# Fitting a nanobody to a bacterial prolyl isomerase

A patch of aromatic and aliphatic side chains, mixed with polar groups and glycine-containing loops, poses a chemical problem. A binder has to cover the oily surface while giving any polar atoms it buries a substitute for the water they lose. Here that patch belongs to a bacterial peptidyl-prolyl cis-trans isomerase, and the binder is a 126-residue nanobody.

Target sequence: MVVPTTPAPTSMEVADLIKGTGTVLKTGDKFTAQYVLADYASHNDLQSSWSQGGFSATLSTGNLIAGWVKGLPGMKVGGRRELIIPPSLAYGAAGQSGIPGNDTLVFIVDLLKIG

Starting nanobody: EVQLQASGGGLVQAGGSLRLSCAASGRTFSIYAMAWFRQAPGKEREFVTAIRWGGGSTSYTDSVKGRFTISRDNAKNTVYLEMNSLKPEDTAVYYCATYKFFLFINTEEEENYGYWGQGTQVTVSS

Backbone model:
Amino acid sequence: MVVPTTPAPTSMEVADLIKGTGTVLKTGDKFTAQYVLADYASHNDLQSSWSQGGFSATLSTGNLIAGWVKGLPGMKVGGRRELIIPPSLAYGAAGQSGIPGNDTLVFIVDLLKIG
Amino acid sequence: EVQLQASGGGLVQAGGSLRLSCAASGRTFSIYAMAWFRQAPGKEREFVTAIRWGGGSTSYTDSVKGRFTISRDNAKNTVYLEMNSLKPEDTAVYYCATYKFFLFINTEEEENYGYWGQGTQVTVSS
């Protein structure tokens, strides 16, 4: 995964790397995706769903980190989206096991299916 | 990649206490939340309690609040469930589980848990 070398942004950045042609993802939808996660500062890959057979969830507040809930709507099936998520929309000052506090995260998300 | 071993179940009289353990091994250093679920005979598996690794926040289903306490020992990669004032309706197989992915934050949603222990039987006689 390629992580930018510039200073971490203060707000979430969203970029479509591949625009999909299928159904549009909305907040509240159940979906299936693949993703790769890297730490912005260290550029280390932290997790990938590809080795786990994909990732399925409901895109809702309280279920997934806020950066996904705010950043994925509007994505179309078949698309690939980059999210650079500040700690306020991820794990905050507290962090999580394997993720330091105040950590900016980079996701590449492929939307495979809605429903 | 994560193996969970639940233990500490047994037979106990109503009003008694038990302590369950769930030891994690394998790639355990990425544990994000651990939970206990239980399944009584003929019933659906239900959420009991969970603890987040970061920050250590806990949640409990209403029927166990004040009686059950979840805790963890990071050095041993183990969580504990202290069960006090046990009632016959607490009889169930108790399962420990952990997330598979960092992204989940809802600790009560069974579908968010990807690694499960075999379970340990708790039987509370009246």

All structures and binding outcomes here are computed rather than measured. Residues are numbered sequentially along each chain, not by an antibody scheme.

The starting model makes most of its contacts through the nanobody's third binding loop, CDR3, with help from CDR1 and CDR2. Each trial mutates the running best and is compared with it.

## 1. F101E

What is the net effect of F101E on binding? A predicted loss, so the starting design stays. In CDR3, F101 lies against target Y35, S49, Q52 and F55. Glutamate still touches F55 and hydrogen-bonds to Y35, but gives up the other contacts, and binder K100 comes away from target Q52. A hydrogen bond seems poor compensation for replacing a broad ring with a charge among aromatics.

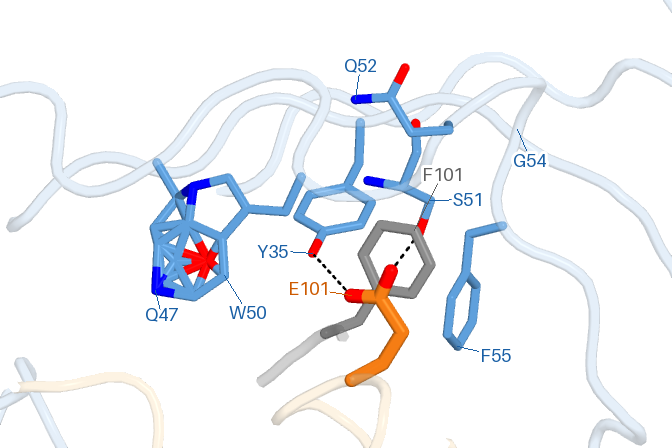
F101E beside target Y35, Q52 and F55, with the old side chain gray, the new one orange and target residues blue. The close-ups each come from a single predicted structure, whose polar contacts are dashed; the text follows the consensus of the predictions, so the two can differ.

## 2. L103V

Is L103V likely to reinforce the interaction? No, it is predicted to stay about the same, and leucine is kept. This CDR3 residue sits in a pocket of target Y35, F55, I65, W68 and F107. Valine loses side-chain contact with Y35 and I65 and a backbone hydrogen bond to target Y91, but reaches L64 and keeps the backbone bond with I65. The pocket apparently tolerates a slightly shorter occupant.

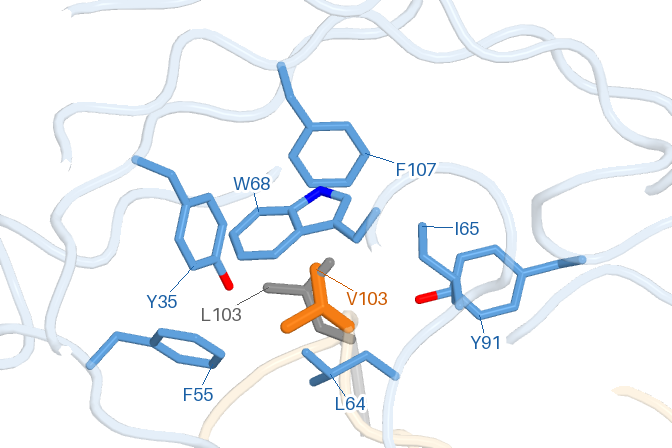
L103V among target Y35, F55, L64, I65, W68 and F107.

## 3. F102I

Is F102I favourable or unfavourable for binding? Favourable in the prediction, and it joins the running best. F102, in CDR3, rests against target L37, L46, Q47 and I99. Isoleucine keeps Q47 and I99 and trades the leucines for Y91 and Q96, while its backbone still bonds to Y91 but no longer to Q47. Elsewhere, binder Y32 gains a backbone hydrogen bond to target Q96, and binder I105 meets target I65. A more compact hydrophobic group may let the loops settle better.

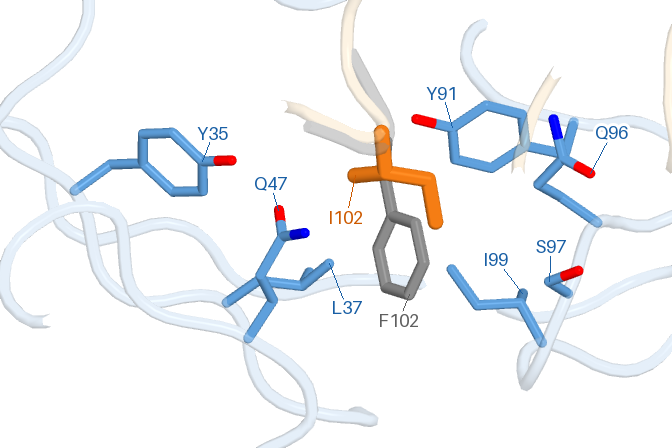
F102I with target L37, Q47, Y91, Q96 and I99.

## 4. L103F+I105L

Would L103F+I105L be a gain or a loss? A large predicted loss, and the pair is dropped. Beforehand, binder L103 fills the aromatic pocket and its CDR3 neighbour I105 lies along target G62 to I65. The variant cannot be placed reliably, so its contacts are unknown. Phenylalanine may overfill the pocket, but the effects of the two mutations cannot be separated.

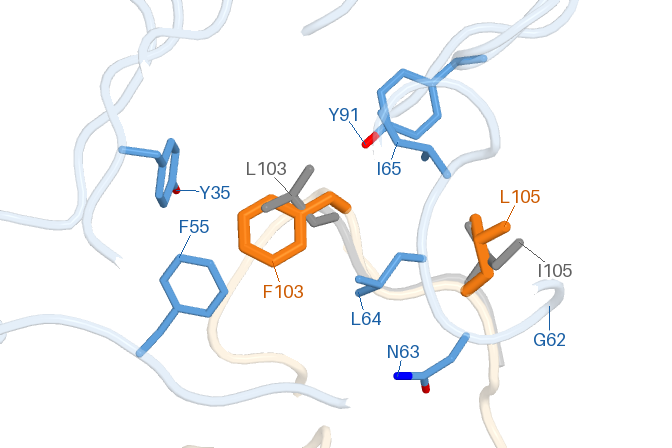
L103F+I105L with target Y35, F55 and G62 to I65.

## 5. F29G

What's the binding outcome of F29G? No meaningful shift is predicted, so F29 stays. In the running best, this CDR1 residue only grazes target S97, and glycine does the same. The ring appears to add little to the interface.

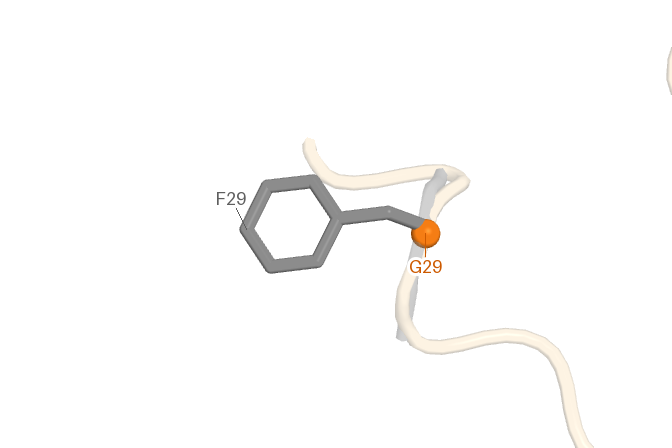
F29G, with no target residue near enough to be drawn.

## 6. W53N

What is the net effect of altering the running best with W53N? A loss in predicted binding, so tryptophan remains. W53, in CDR2, leans on target S97. Asparagine keeps that contact and adds a hydrogen bond to it, while binder Y32 loses its backbone bond to target Q96. The large ring may support the neighbouring loop in a way that a small amide cannot.

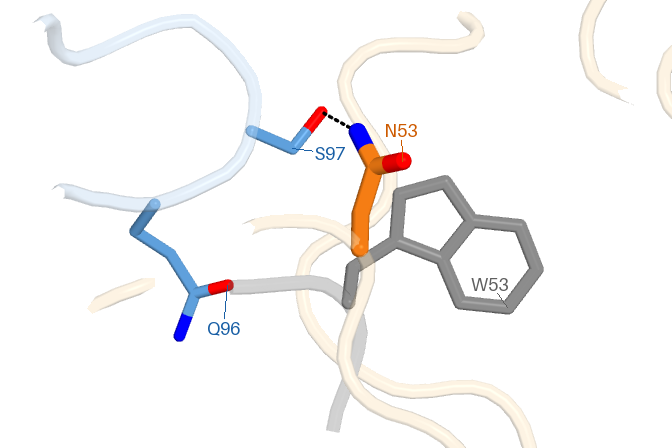
W53N next to target Q96 and S97.

## 7. L103T

Is L103T likely to strengthen the interaction? No, the model leaves it much as it is, and L103 stays. Threonine retains leucine's contacts with target Y35, F55, W68 and F107 and the backbone bond with I65, losing only the packing against I65. It has roughly valine's shape, which suggests that a branched side chain of this size suffices even with a hydroxyl on it.

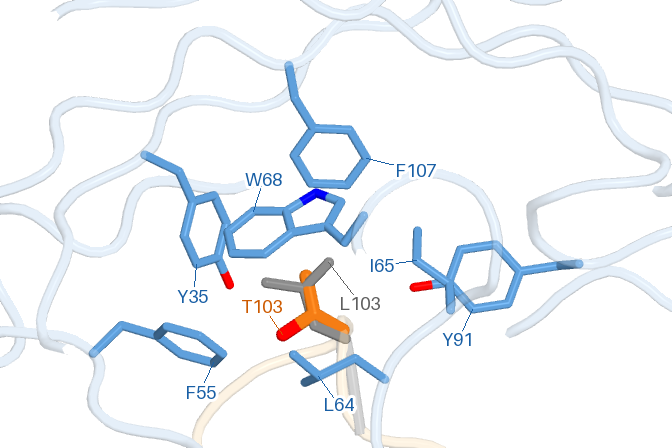
L103T among target Y35, F55, I65, W68 and F107.

## 8. N106S

Does N106S count as favourable or unfavourable? Unfavourable for modelled binding, so it is set aside. At this CDR3 position, asparagine and serine make the same backbone-to-backbone hydrogen bond with target G62. The contacts do not explain the difference.

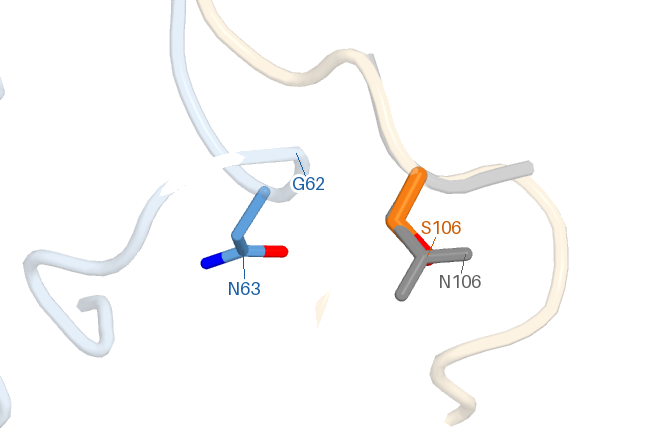
N106S beside target G62 and N63.

## 9. I31L

Would I31L be a gain or a loss for binding? A predicted loss, and isoleucine is retained. The backbone of I31, in CDR1, hydrogen-bonds to target S97. Leucine merely brushes Q96 and S97, and the backbone bond from binder Y32 to target Q96 disappears too. Moving the side chain's branch point may nudge CDR1 out of position.

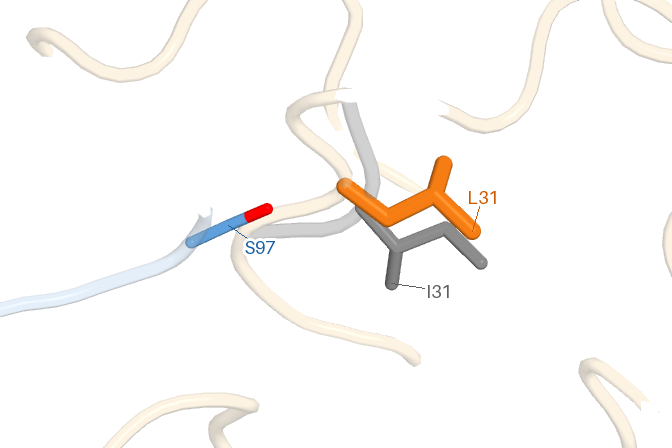
I31L near target S97.

## 10. F101Y+F104L

What does F101Y+F104L do to binding? The prediction is a reduction, and neither CDR3 mutation is kept. Tyrosine preserves packing with target Y35, S49 and F55, and turns the contacts with target Q52 and G54 into hydrogen bonds. Binder F104 covers target F55, A57 and L64, whereas leucine reaches only F55.

Binder K100 and Y115 also lose their hydrogen bonds to target Q52, and binder L103 rearranges its pocket contacts. Thinner hydrophobic cover or the disturbance around Q52 could be responsible.

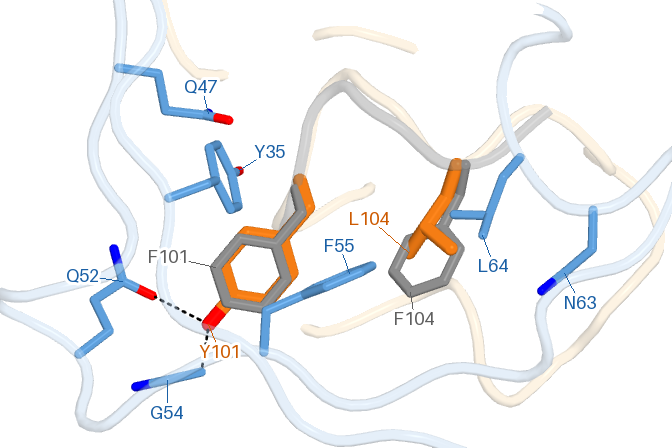
F101Y+F104L with target Y35, Q52, G54, F55 and L64.

## 11. G54H+G55T

What is the net effect of the nanobody mutations G54H+G55T? A predicted gain, and both enter the running best. In CDR2, binder G54 offers just a backbone hydrogen bond to target Q96. Histidine lies against target G95 and Q96 and hydrogen-bonds to both, while position 55 only skims target A94 before and after.

The gain comes although binder Y32 loses its backbone bond to Q96 and binder I105 its contact with target I65. The new contacts point toward position 54, but neither mutation is tested alone.

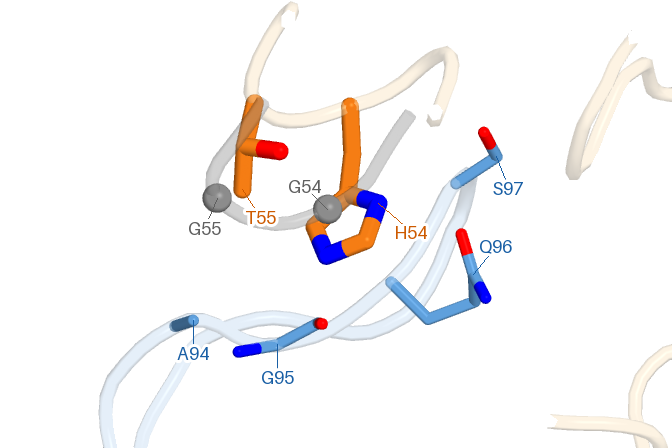
G54H+G55T alongside target A94, G95, Q96 and S97.

## 12. Y32I

Is the interaction likely to be reinforced by Y32I? No, it is predicted to weaken, so Y32 stays. In the running best, this CDR1 tyrosine hydrogen-bonds to target Q47 and rests on Q96 and S97. Isoleucine keeps only Q96, probably because it lacks both the reach and the hydroxyl.

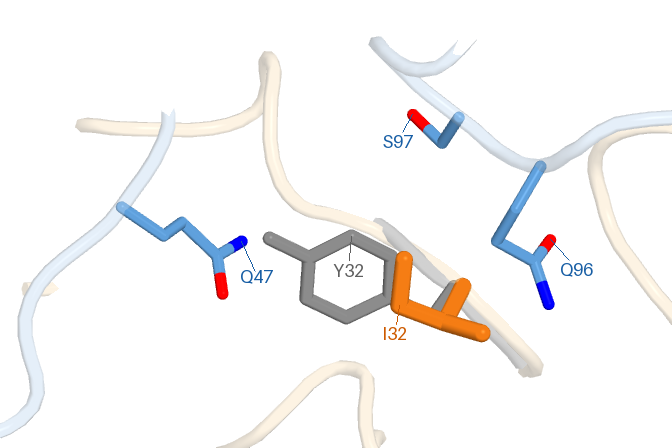
Y32I with target Q47, Q96 and S97.

## 13. H54V

Is H54V favourable or unfavourable? Favourable for computed binding, and valine is carried forward. It gives up histidine's hydrogen bonds and its contact with target G95, and simply sits against Q96. Those bonds therefore look dispensable. A compact nonpolar group may cost less to take out of water, though the contacts alone do not account for the gain.

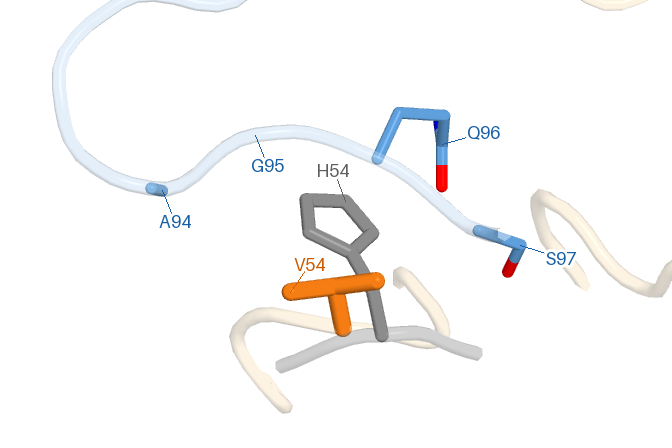
H54V beside target G95 and Q96.

## 14. Y32W+I105R

Would Y32W+I105R bring a gain or a loss? A loss in the model, leaving the running best unchanged. Tryptophan touches target Q47, Q96 and S97, but exchanges tyrosine's hydrogen bond to Q47 for one to the S97 backbone. Arginine keeps isoleucine's backbone bond with target N63 and its packing along N63 to I65, losing G62. The missing Q47 bond or a charge beside oily residues could each be the cause.

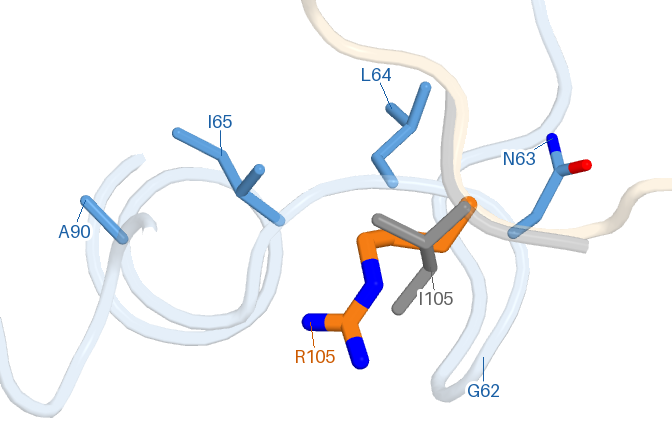
I105R along target G62, N63, L64 and I65.

## 15. I102Q

What's the binding outcome of I102Q? A large predicted reduction, so isoleucine stays. In the running best, I102 nestles among target L37, Q47, Y91, Q96 and I99, with its backbone bonded to Y91. Glutamine yields no trustworthy arrangement of the complex. Since phenylalanine and isoleucine are both accommodated, a polar amide in this partly oily recess is the likely problem.

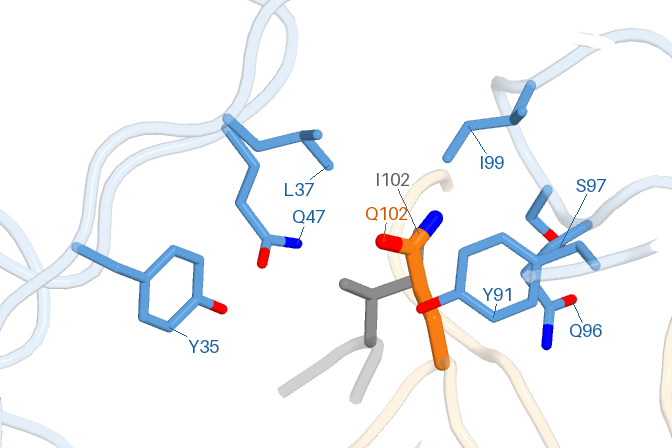
I102Q overlaid on the earlier design's pose, with target L37, Q47, Y91, Q96 and I99.

## 16. L103A

What net effect does L103A have on binding? A predicted loss, and leucine is kept. Alanine preserves the backbone bond with target I65, but of leucine's packing partners only W68 remains. Binder I102 picks up contacts with target Y35, while binder K100 loses its hydrogen bond to target Q52. With valine and threonine tolerated, alanine seems too small for the pocket.

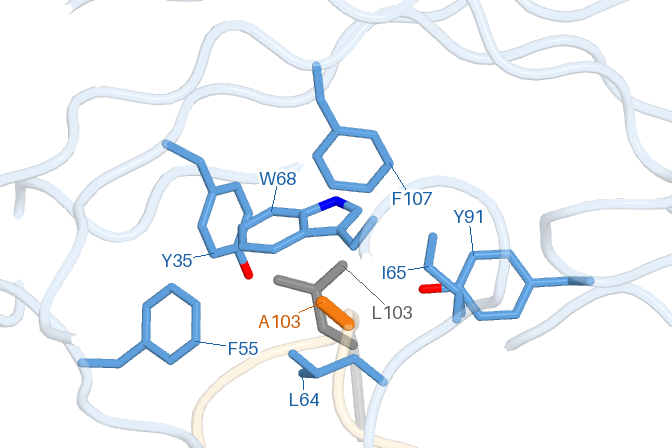
L103A among target Y35, F55, I65, W68 and F107.

## What this target wants from a binder

The best design overall comes from trial 13. It carries G54V+G55T+F102I relative to the start and is predicted to bind far better, with a confidently modelled interface.

Final sequence: EVQLQASGGGLVQAGGSLRLSCAASGRTFSIYAMAWFRQAPGKEREFVTAIRWVTGSTSYTDSVKGRFTISRDNAKNTVYLEMNSLKPEDTAVYYCATYKFILFINTEEEENYGYWGQGTQVTVSS

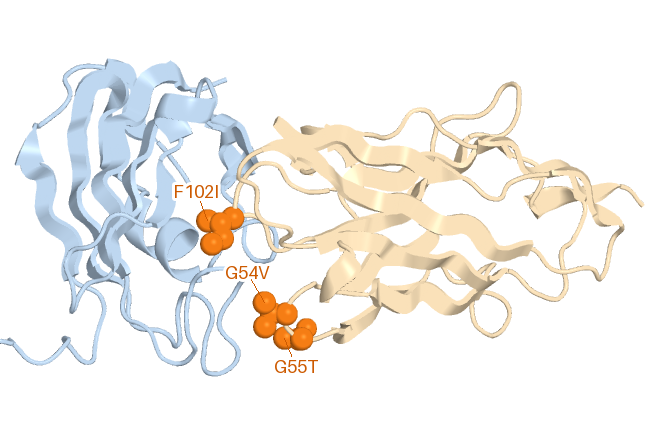
The final complex, with the target pale blue, the binder pale orange and the side chains of G54V+G55T+F102I as orange spheres.

CDR3 positions 101 to 105 carry the interface, and the predictions favour hydrophobic side chains of well-matched size there. Position 102 does best with isoleucine and far worse with glutamine. Position 103 accepts leucine, valine or threonine, but loses with alanine. Phenylalanines at 101 and 104 cover target F55 and isoleucine serves at 105, though 104 and 105 are varied only in pairs. Backbone hydrogen bonds to target G62, N63 and I65 tie the loop down, and asparagine is preferred to serine at binder position 106.

Against target Q96 and S97, the predictions favour keeping binder I31, Y32 and W53, with valine at 54 alongside T55. They argue against putting glutamate at 101, emptying the pocket at 103, or trading a well-seated ring for an extra hydrogen bond.